The target is a bacterial ABM domain-containing protein: MILVLGTVRLAPDNLERARAAMDAVISASRAEDGCIAYSYAQDVLDPTIVHVVEKWRDRETLDAHFRTPHLQEWRATWDDIGITDRKLTIFDIDEGSPI

The starting binder is an antibody Fv, with heavy and light variable domains: VH: QVQLVQSGAEVKKPGSSVKVSCKASGGSKKVKYTGWVRQAPGQGLEWVGSVFHGDGATNYARKFQGRVTITADKSSNIAYMELTSLRFEDTAVYYCARLILFTPGEDSKYYSLAMGVWGQGTTVTVSS VL: QSALTQPPSASGSPGQSVTISCTGTYNDTGDYNTISWYQQHAGKVPKLMIFEVSQRPSGVPDRFSGSKSGNTASLTVSGLQAEDEADYYCSSYSFALEKTVFGGGTKLTVL

Folding the sequences together gives this model.
């Protein structure tokens, strides 16, 4: 199982303008085969930070995600929206235990 | 159509740094990836690294980690590759390439990325 | 050392077909569906000939074709012409594995 975890920087006003586009890409990504979790979250202490959390069944399904039209069309808007400082890390994980 | 023009040839001493520029004109707004590939005299193509222009995210070949910095200037459509602590074996032609987003064909649901456009190359010579 | 293995050379006579192999595994070479082929004449800039295993960009003659079987991709050049004499490189990438690699190259000689 694969965890993708990290942050991007995005001005809060630009986040509000991009919300409908974010809904579209998140909803389409959640419907992909092998997508276990897919979320963007604004940091409560620094509203210019957006946390990214994704879980994927395996590396093959994550690679397929990068080639989807909905993701590539979304990524093509990032320069105009002002997404910067993307720092994501990929981890091999097990299912874990609830606490 | 995208065209890539690189900065001119450079002669450098060991231990110094070089910064090569790659200016793009035209092209698609959907995906902007710039890759860097080098070729030492008489050798094959070697991947150096890449930058995604949208968020500035980079990928570096392990061989160059710690010595290479690849950046993109959103406003000018210029990508840069800086290589530090130069060695004699860093003598090569350095190419920038633009990954082109190709639309799905009849048998594919997915977009494809490939190095569809190459700069003219920048010769970097490291000599004492 | 390259994670994609190509024969160092290949040859054929004009009008014949030649196939160049490129062998690797997903874990060593990234996503096997992203195999591309590049042609490089001596002293020239590389040119994309095939992407996504078998797709030709506009302007590449249909006598250049690509295929795969398992972890081996193949470039076939049919109806060989003198101008096909060049070095040929396969390449693959994976965003998930953070890998982009080139094969060692194959020098194609037209006899």
């Amino acid at each position: 199982m694969i965890l993708v975890l990290g942050t991007v920087r995005l001005a809060p006003d630009n986040l509000e303008r991009a919300r409908a586009a974010m809904d579209a890409v998140i909803s389409a990504s959640r419907a992909e085969d092998g997508c276990i979790a897919y979320s963007y979250a604004q940091d409560v202490l620094d509203p210019t930070i957006v946390h990214v959390v994704e879980k994927w069944r395996d590396r093959e399904t994550l690679d397929a995600h990068f080639r989807t039209p909905h993701l590539q069309e979304w990524r093509a808007t990032w320069d105009d929206i002002g997404i910067t400082d993307r720092k994501l890390t990929i981890f091999d994980i097990d299912e874990g235990s609830p606490i | 159509q995208v065209q890539l023009v690189q900065s001119g040839a450079e002669v450098k001493k060991p231990g110094s740094s070089v910064k090569v520029s790659c200016k793009a004109s035209g092209g698609s707004k959907k995906v902007k990836y710039t890759g860097w590939v080098r070729q030492a005299p008489g050798q094959g193509l070697e991947w150096v690294g890449s930058v995604f222009h949208g968020d500035g995210a980079t990928n570096y070949a392990r061989k160059f980690q710690g010595r290479v910095t690849i950046t993109a200037d959103k406003s000018s459509n210029i990508a840069y590759m800086e290589l530090t602590s130069l060695r004699f074996e860093d003598t090569a032609v350095y190419y920038c390439a633009r990954l082109i987003l190709f639309t799905p064909g009849e048998d594919s649901k997915y977009y494809s990325l490939a190095m569809g456009v190459w700069g003219q190359g920048t010769t970097v010579t490291v000599s004492s | 050392q390259s994670a994609l293995t190509q024969p160092p050379s290949a040859s054929g006579s004009p009008g014949q077909s030649v196939t160049i192999s490129c062998t690797g595994t997903y874990n060593d070479t990234g996503d096997y569906n992203t195999i591309s082929w590049y042609q490089q004449h001596a002293g020239k800039v590389p040119k994309l000939m095939i992407f996504e295993v078998s797709q030709r960009p506009s302007g590449v003659p249909d006598r250049f074709s690509g295929s795969k079987s398992g972890n081996t991709a193949s470039l076939t050049v049919s109806g060989l012409q003198a101008e096909d004499e060049a070095d040929y490189y396969c390449s693959s990438y994976s965003f998930a594995l953070e890998k982009t690699v080139f094969g060692g190259g194959t020098k194609l000689t037209v006899l």

The site is largely helical, spanning target R59 to D79, with target I83 and R86 in a following loop. At the outset, the light chain covers target R59 to R67, heavy CDR-H3 lies along target A64 to Q72, and heavy CDR-H2 meets target R75, W78 and R86. Each chain is numbered sequentially, not by an antibody scheme.

All structures and binding outcomes here are computed, and none is measured in an assay. Each step modifies the current lead, the best design up to that point, and is judged against it.

## Step 1: heavy Y110Q

Per the model, heavy Y110Q moves binding upward from the starting design. The CDR-H3 tyrosine rests against target A64, R67 and T68. Glutamine stays against R67 and forms hydrogen bonds with it and with the backbone of A64. A flexible amide, able to donate and accept hydrogen bonds, seems to suit this polar patch better than a ring. The variant becomes the current lead.

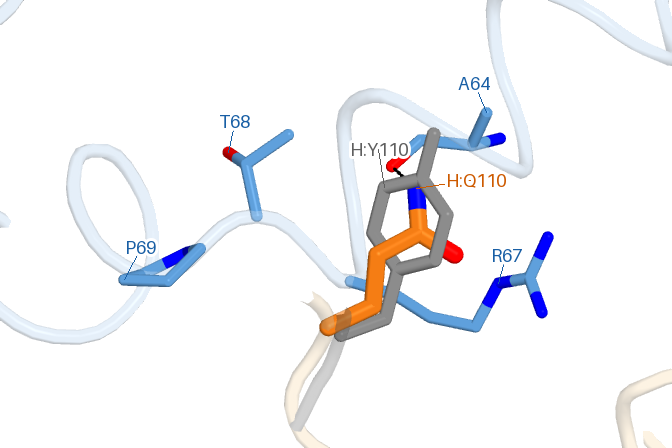
Heavy Y110Q beside target A64, R67, T68 and P69, with the old side chain gray, the new one orange and target residues blue. Here and below, any dashes link polar atoms that lie close in one sampled model; the description keeps to bonds found in a majority of the models.

## Step 2: heavy G54A, heavy Q110Y and light D31R

Together, heavy G54A, heavy Q110Y and light D31R are predicted to be strongly unfavorable for binding. Restoring tyrosine removes the amide that bonds to target A64 and R67. Heavy G54, in CDR-H2, only grazes target W78, D79 and I83, while light D31, in CDR-L1, has no persistent partner. The variant cannot be placed reliably on the target, and the loss cannot be assigned to one substitution. The lead stands.

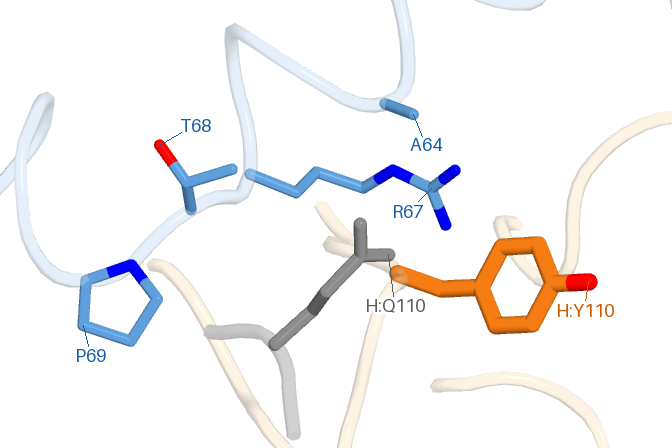
Heavy Q110Y overlaid on the earlier pose, near target A64, R67, T68 and P69.

## Step 3: light D31R

Computationally, the binder carrying light D31R alone compares very unfavorably with the current lead. The aspartate has no lasting contact to lose, and the arginine variant has no dependable pose. Charge reversal near target R59 may be poorly tolerated in this version of the binder, but no contact confirms this. The substitution is set aside.

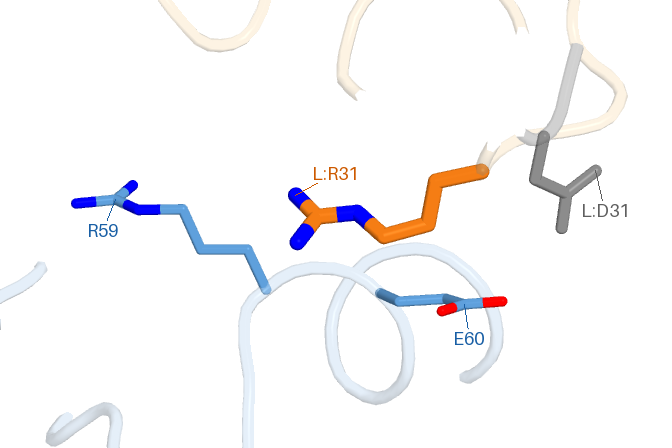
Light D31R overlaid on the earlier pose, near target R59 and E60.

## Step 4: heavy G54W

Under heavy G54W, predicted binding is much worse. Glycine sits at the edge of contact with target W78, D79 and I83, and with tryptophan the binding arrangement becomes uncertain. The space probably cannot hold so large a ring system. The lead is unchanged.

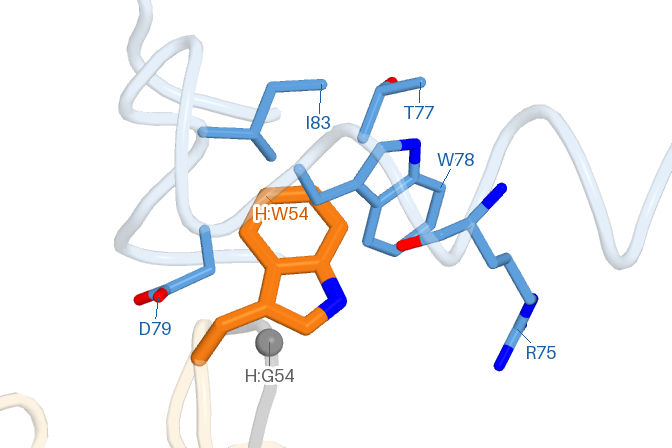
Heavy G54W overlaid on the earlier pose, near target R75, W78, D79 and I83.

## Step 5: heavy L113G

After heavy L113G, the binder is expected to show a large loss in affinity. This CDR-H3 leucine has no consistent target contact, so contacts do not explain why the variant lacks a reliable pose. Glycine removes hydrophobic bulk and frees the backbone, which may loosen the loop. Leucine stays.

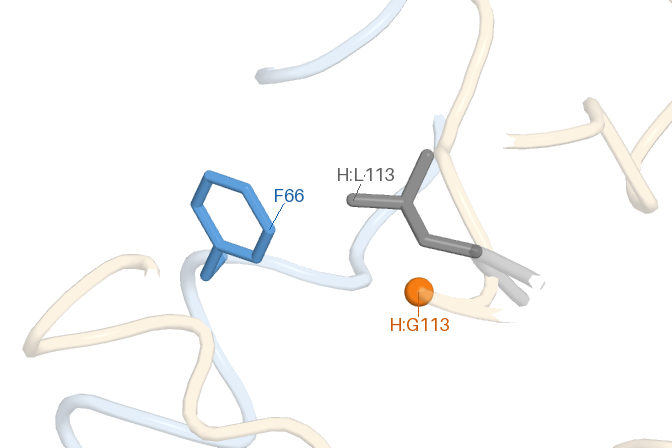
Heavy L113G overlaid on the earlier pose, near target F66.

## Step 6: light E98Q

Light E98Q tends to worsen modelled binding. The CDR-L3 glutamate has no stable partner in the current lead, and the glutamine variant's placement is uncertain. Because the two side chains are similar in size, the lost charge is the likely cause, although no contact at this stage shows it. Glutamate is retained.

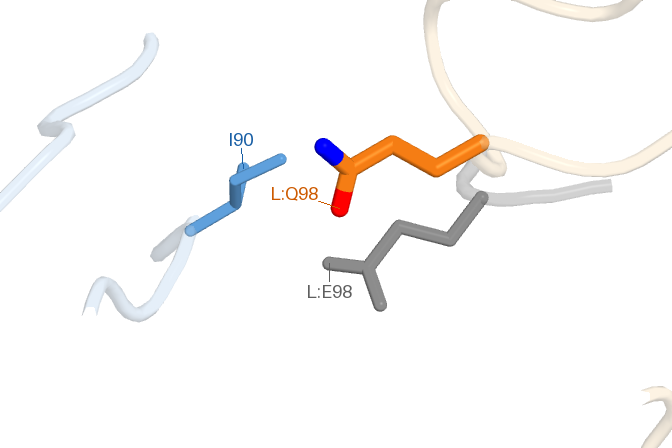
Light E98Q overlaid on the earlier pose, near target I90.

## Step 7: light F95Q

With light F95Q, computed binding moves sharply downward. The CDR-L3 phenylalanine lies against target F66, and its backbone forms a hydrogen bond with target D63. No trustworthy pose emerges for glutamine, which could in principle keep the backbone bond but offers a poor replacement for the aromatic surface. The lead stands.

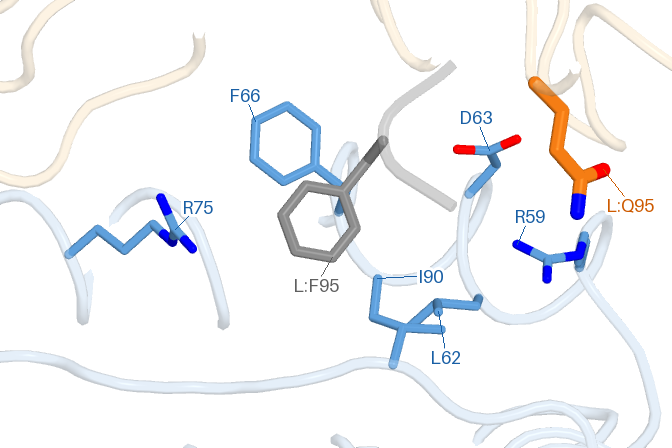
Light F95Q overlaid on the earlier pose, near target L62, D63 and F66.

## Step 8: heavy K29R

Heavy K29R is predicted to be about neutral for binding. Neither lysine nor arginine at this CDR-H1 position engages the target persistently, and the positive charge is conserved, so little change is plausible. The lead keeps lysine.

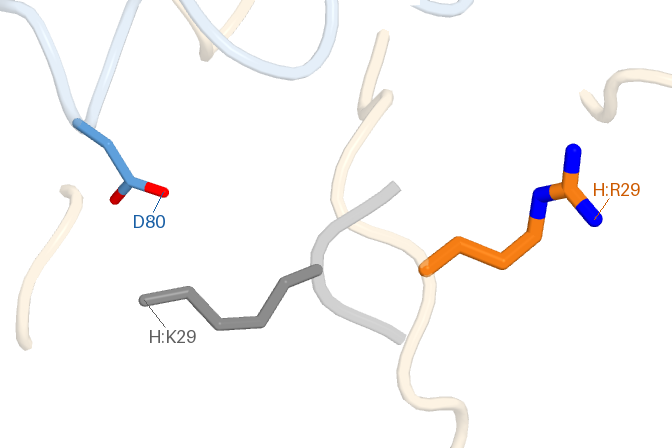
Heavy K29R near target D80.

## Step 9: heavy D55S

In the computation, the binder carrying heavy D55S falls far short of the current lead. The CDR-H2 aspartate contacts target W78, I83 and R86 and forms a salt bridge with R86. Serine is shorter and uncharged, and the variant has no well-defined pose. Loss of the ion pair is a reasonable explanation. Aspartate stays.

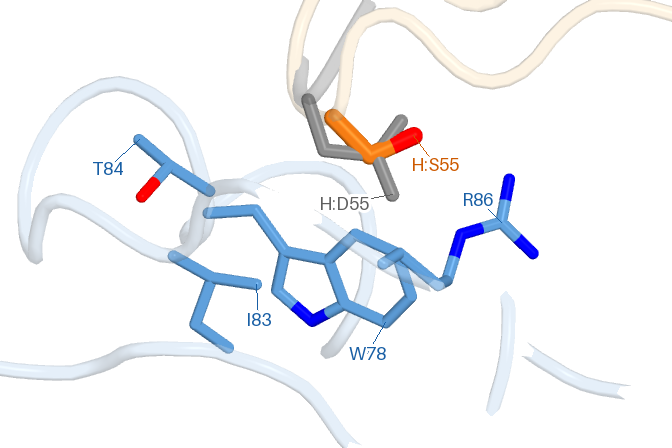
Heavy D55S overlaid on the earlier pose, near target W78, I83, T84 and R86.

## Step 10: heavy G54A, heavy A57Q and light S94E

Under heavy G54A, heavy A57Q and light S94E, predicted binding is much better. In CDR-H2, alanine settles against target W78 and D79, which glycine only brushes, and glutamine extends along target R86, which the old alanine scarcely reaches. A methyl group apparently fits at heavy 54 where tryptophan does not. In CDR-L3, light E94 replaces a marginal contact with target D63 by an approach of like charges, ordinarily a cost.

Elsewhere, light E52 gains a salt bridge with target R67, while the hydrogen bonds from heavy Q110 to R67 and from the light A96 backbone to D63 disappear. Closer CDR-H2 packing may account for the gain, but no substitution is isolated. All three are carried into the new lead.

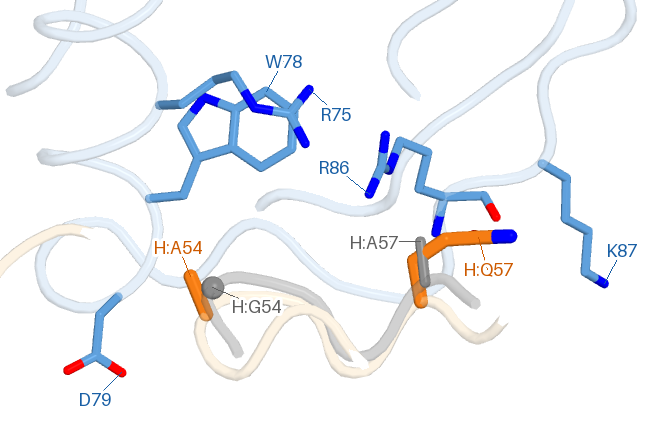
Heavy G54A and A57Q beside target R75, W78, D79, R86 and K87.

## Step 11: heavy D55R, heavy Y111E and light F95Y

After heavy D55R, heavy Y111E and light F95Y, the model anticipates a large loss in affinity. Arginine puts a positive charge where aspartate pairs with target R86. Glutamate removes the CDR-H3 ring of heavy Y111, a residue that contacts target P69 and Q72 and bonds backbone to backbone with R67. Tyrosine adds a hydroxyl to the ring lying against target F66 and R67. Any of these could contribute, and without a reliable pose they cannot be separated. None is kept.

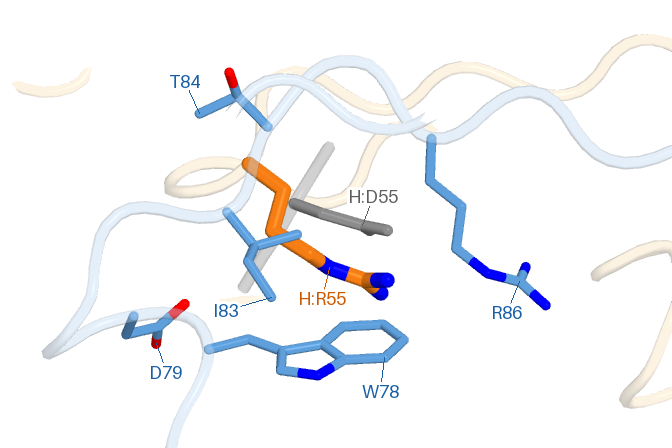
Heavy D55R near target W78, D79, I83, T84 and R86.

## Step 12: heavy Q57I

Heavy Q57I tends to worsen computed binding severely. Glutamine lies along target R86, whereas the isoleucine variant cannot be positioned with confidence. A branched, nonpolar side chain may sit poorly beside the charged arginine, where both a small alanine and a flexible amide are accommodated. Glutamine remains.

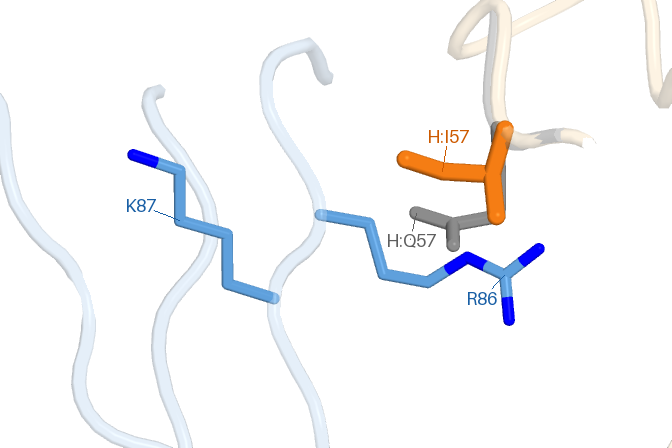
Heavy Q57I near target R86 and K87.

## Step 13: heavy F52S, heavy Y111D and light E52D

Per the model, heavy F52S, heavy Y111D and light E52D together move binding steeply downward. Serine removes the CDR-H2 ring that covers target R75 and W78, and aspartate removes the ring against target P69 and Q72. In CDR-L2, the shorter acid may no longer reach its salt-bridge partner, target R67. The resulting pose is uncertain, as is each substitution's share of the loss. The lead stands.

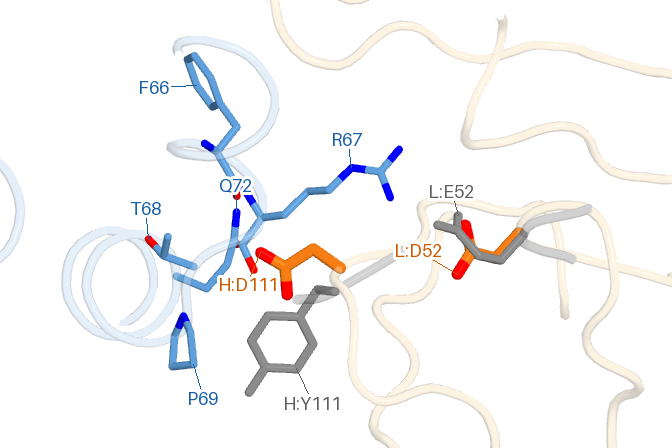
Heavy Y111D and light E52D overlaid on the earlier pose, near target F66, R67, P69 and Q72.

## Step 14: light A96Y

Light A96Y is predicted to be strongly unfavorable for binding. The CDR-L3 alanine fits against target L62 and F66. Tyrosine keeps L62 and reaches target I90 on a strand, but gives up F66. The larger residue seems to trade a close fit for a less useful contact. Alanine is retained.

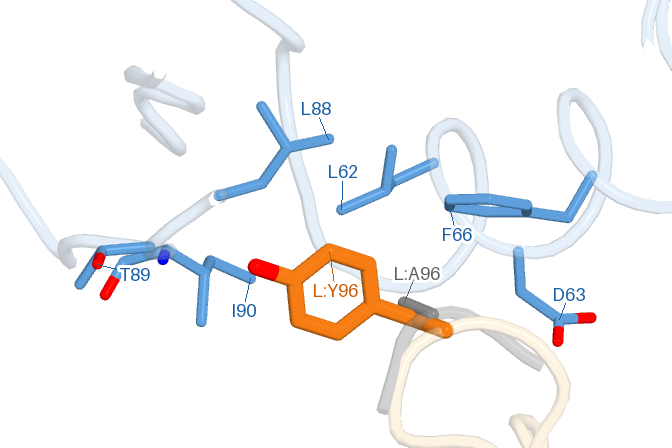
Light A96Y beside target L62, F66, L88 and I90.

## Step 15: light D31R

Computationally, the binder carrying light D31R compares favorably with the current lead. Where aspartate has no regular contact, arginine lies against target R59 and E60 and forms a salt bridge with E60, despite the like charge of R59. Hydrogen bonds appear from light Y26 to E60 and from light T34 to target R67. Heavy Y111 also closes against R67, while heavy Y33 loses its hydrogen bond to target R75.

The same substitution is strongly unfavorable in the step 3 prediction, so its effect depends on the changes made in step 10. One possibility is that light E94, which now pairs with R59, offsets the repulsion between the arginines. This variant becomes the lead.

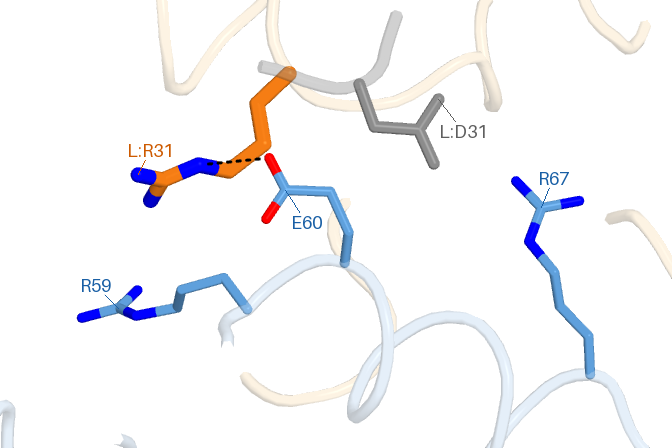
Light D31R beside target R59, E60 and R67.

## Step 16: heavy F52Y

Under heavy F52Y, modelled binding is far worse. Tyrosine preserves the contacts with target R75 and W78 and adds a hydrogen bond to the R75 backbone. The backbones of light F95 and A96 also regain bonds to target D63, and light R31 is no longer close to the charge of target R59. However, heavy Q57 loses target R86 and heavy Y111 loses target T68. Accommodating the hydroxyl may shift the binder, though these contacts do not readily explain so large a loss. Phenylalanine stays.

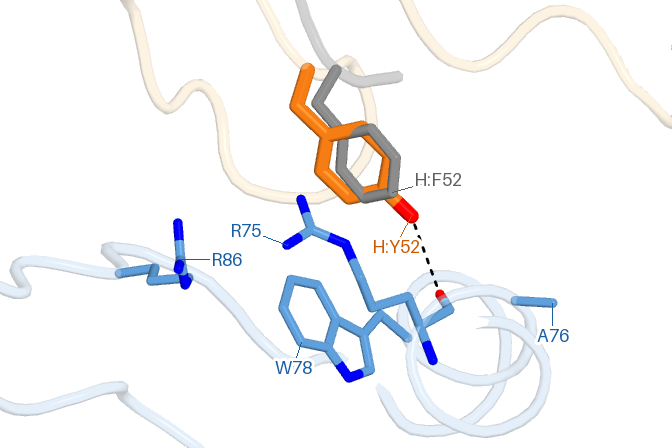
Heavy F52Y beside target R75, A76, W78 and R86.

## Step 17: light F95L

After light F95L, the binder is expected to lose much affinity relative to the current lead. Leucine still touches target F66 and R67, but hydrogen bonds to R67 from the heavy Y111 backbone and light T34 are lost. Heavy L113 comes against R67, and heavy V31 shifts from target A76 to Q72. Taken with the glutamine result, this suggests that the flat ring matters beyond simple hydrophobicity. The lead is unchanged.

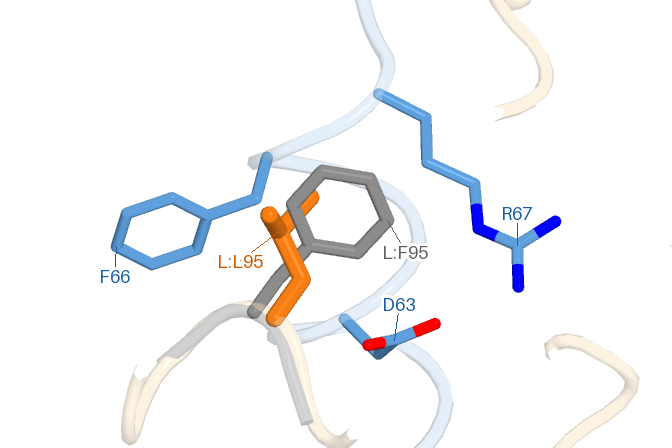
Light F95L beside target D63, F66 and R67.

## Step 18: light Y32R

Light Y32R tends to worsen predicted binding greatly. The CDR-L1 tyrosine rests on target R59 and D63, whereas arginine holds no lasting contact. Light Y26 also loses its bond to target E60, and heavy Y111 its packing against target R67 and T68. Losing the ring and adding a positive charge next to light R31 probably unsettles this edge of the interface. The substitution is not kept.

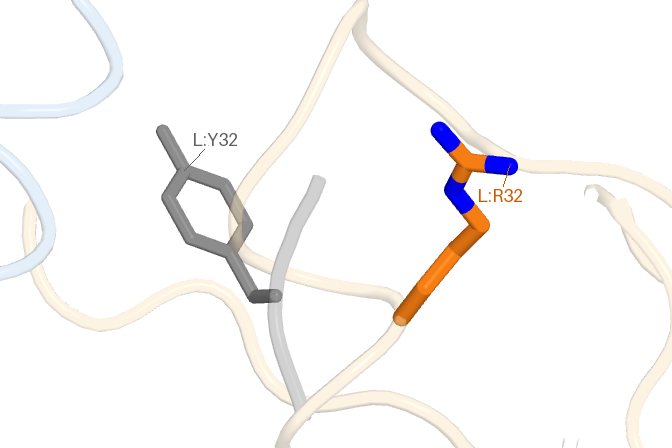
Light Y32R with the old binder overlaid on the new pose, and no target residue near enough to draw.

## The final design and the target's preferences

The best design is that of step 15, which carries heavy G54A, A57Q and Y110Q with light D31R and S94E. Its interface is modelled with confidence, and its predicted binding is far better than that of the start.

Its sequence is: VH: QVQLVQSGAEVKKPGSSVKVSCKASGGSKKVKYTGWVRQAPGQGLEWVGSVFHADGQTNYARKFQGRVTITADKSSNIAYMELTSLRFEDTAVYYCARLILFTPGEDSKQYSLAMGVWGQGTTVTVSS VL: QSALTQPPSASGSPGQSVTISCTGTYNDTGRYNTISWYQQHAGKVPKLMIFEVSQRPSGVPDRFSGSKSGNTASLTVSGLQAEDEADYYCSSYEFALEKTVFGGGTKLTVL

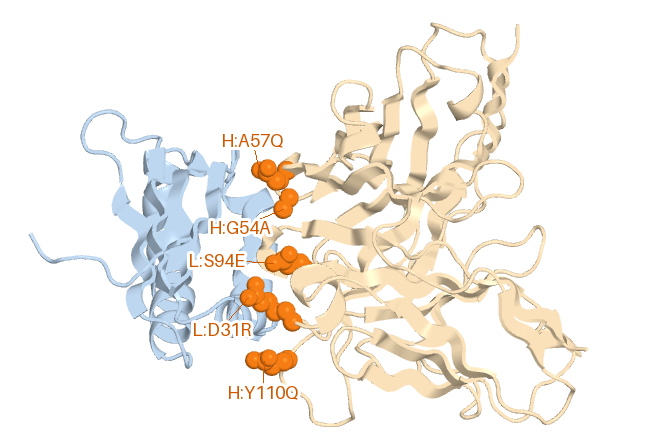
The final complex, with the target pale blue, the binder pale orange and side chains that differ from the start as orange spheres.

The predictions favor aromatic rings at the main packing positions: heavy F52 against target R75 and W78, light F95 against target F66 and R67, and light Y32 against target R59 and D63. Heavy Y111 spans target R67 to Q72, although it is replaced only in combination with other changes. Small residues suit heavy 54 and light 96, and glutamine suits heavy 110 beside target R67 and heavy 57 beside target R86.

The predictions also favor acids facing the target's arginines. In the final model, heavy D55 pairs with R86, light E52 with R67, light E94 with R59, and light E98 with R75 and R86. Conversely, heavy framework K74 pairs with target D79 and light R31 with target E60, the latter being favorable only with the step 10 substitutions present.

They disfavor large rings at heavy 54 and light 96, neutralizing heavy D55 or light E98, isoleucine at heavy 57, glycine at heavy 113 and arginine at light 32. Even conservative changes to the phenylalanines, tyrosine at heavy 52 or leucine at light 95, are predicted to cost heavily.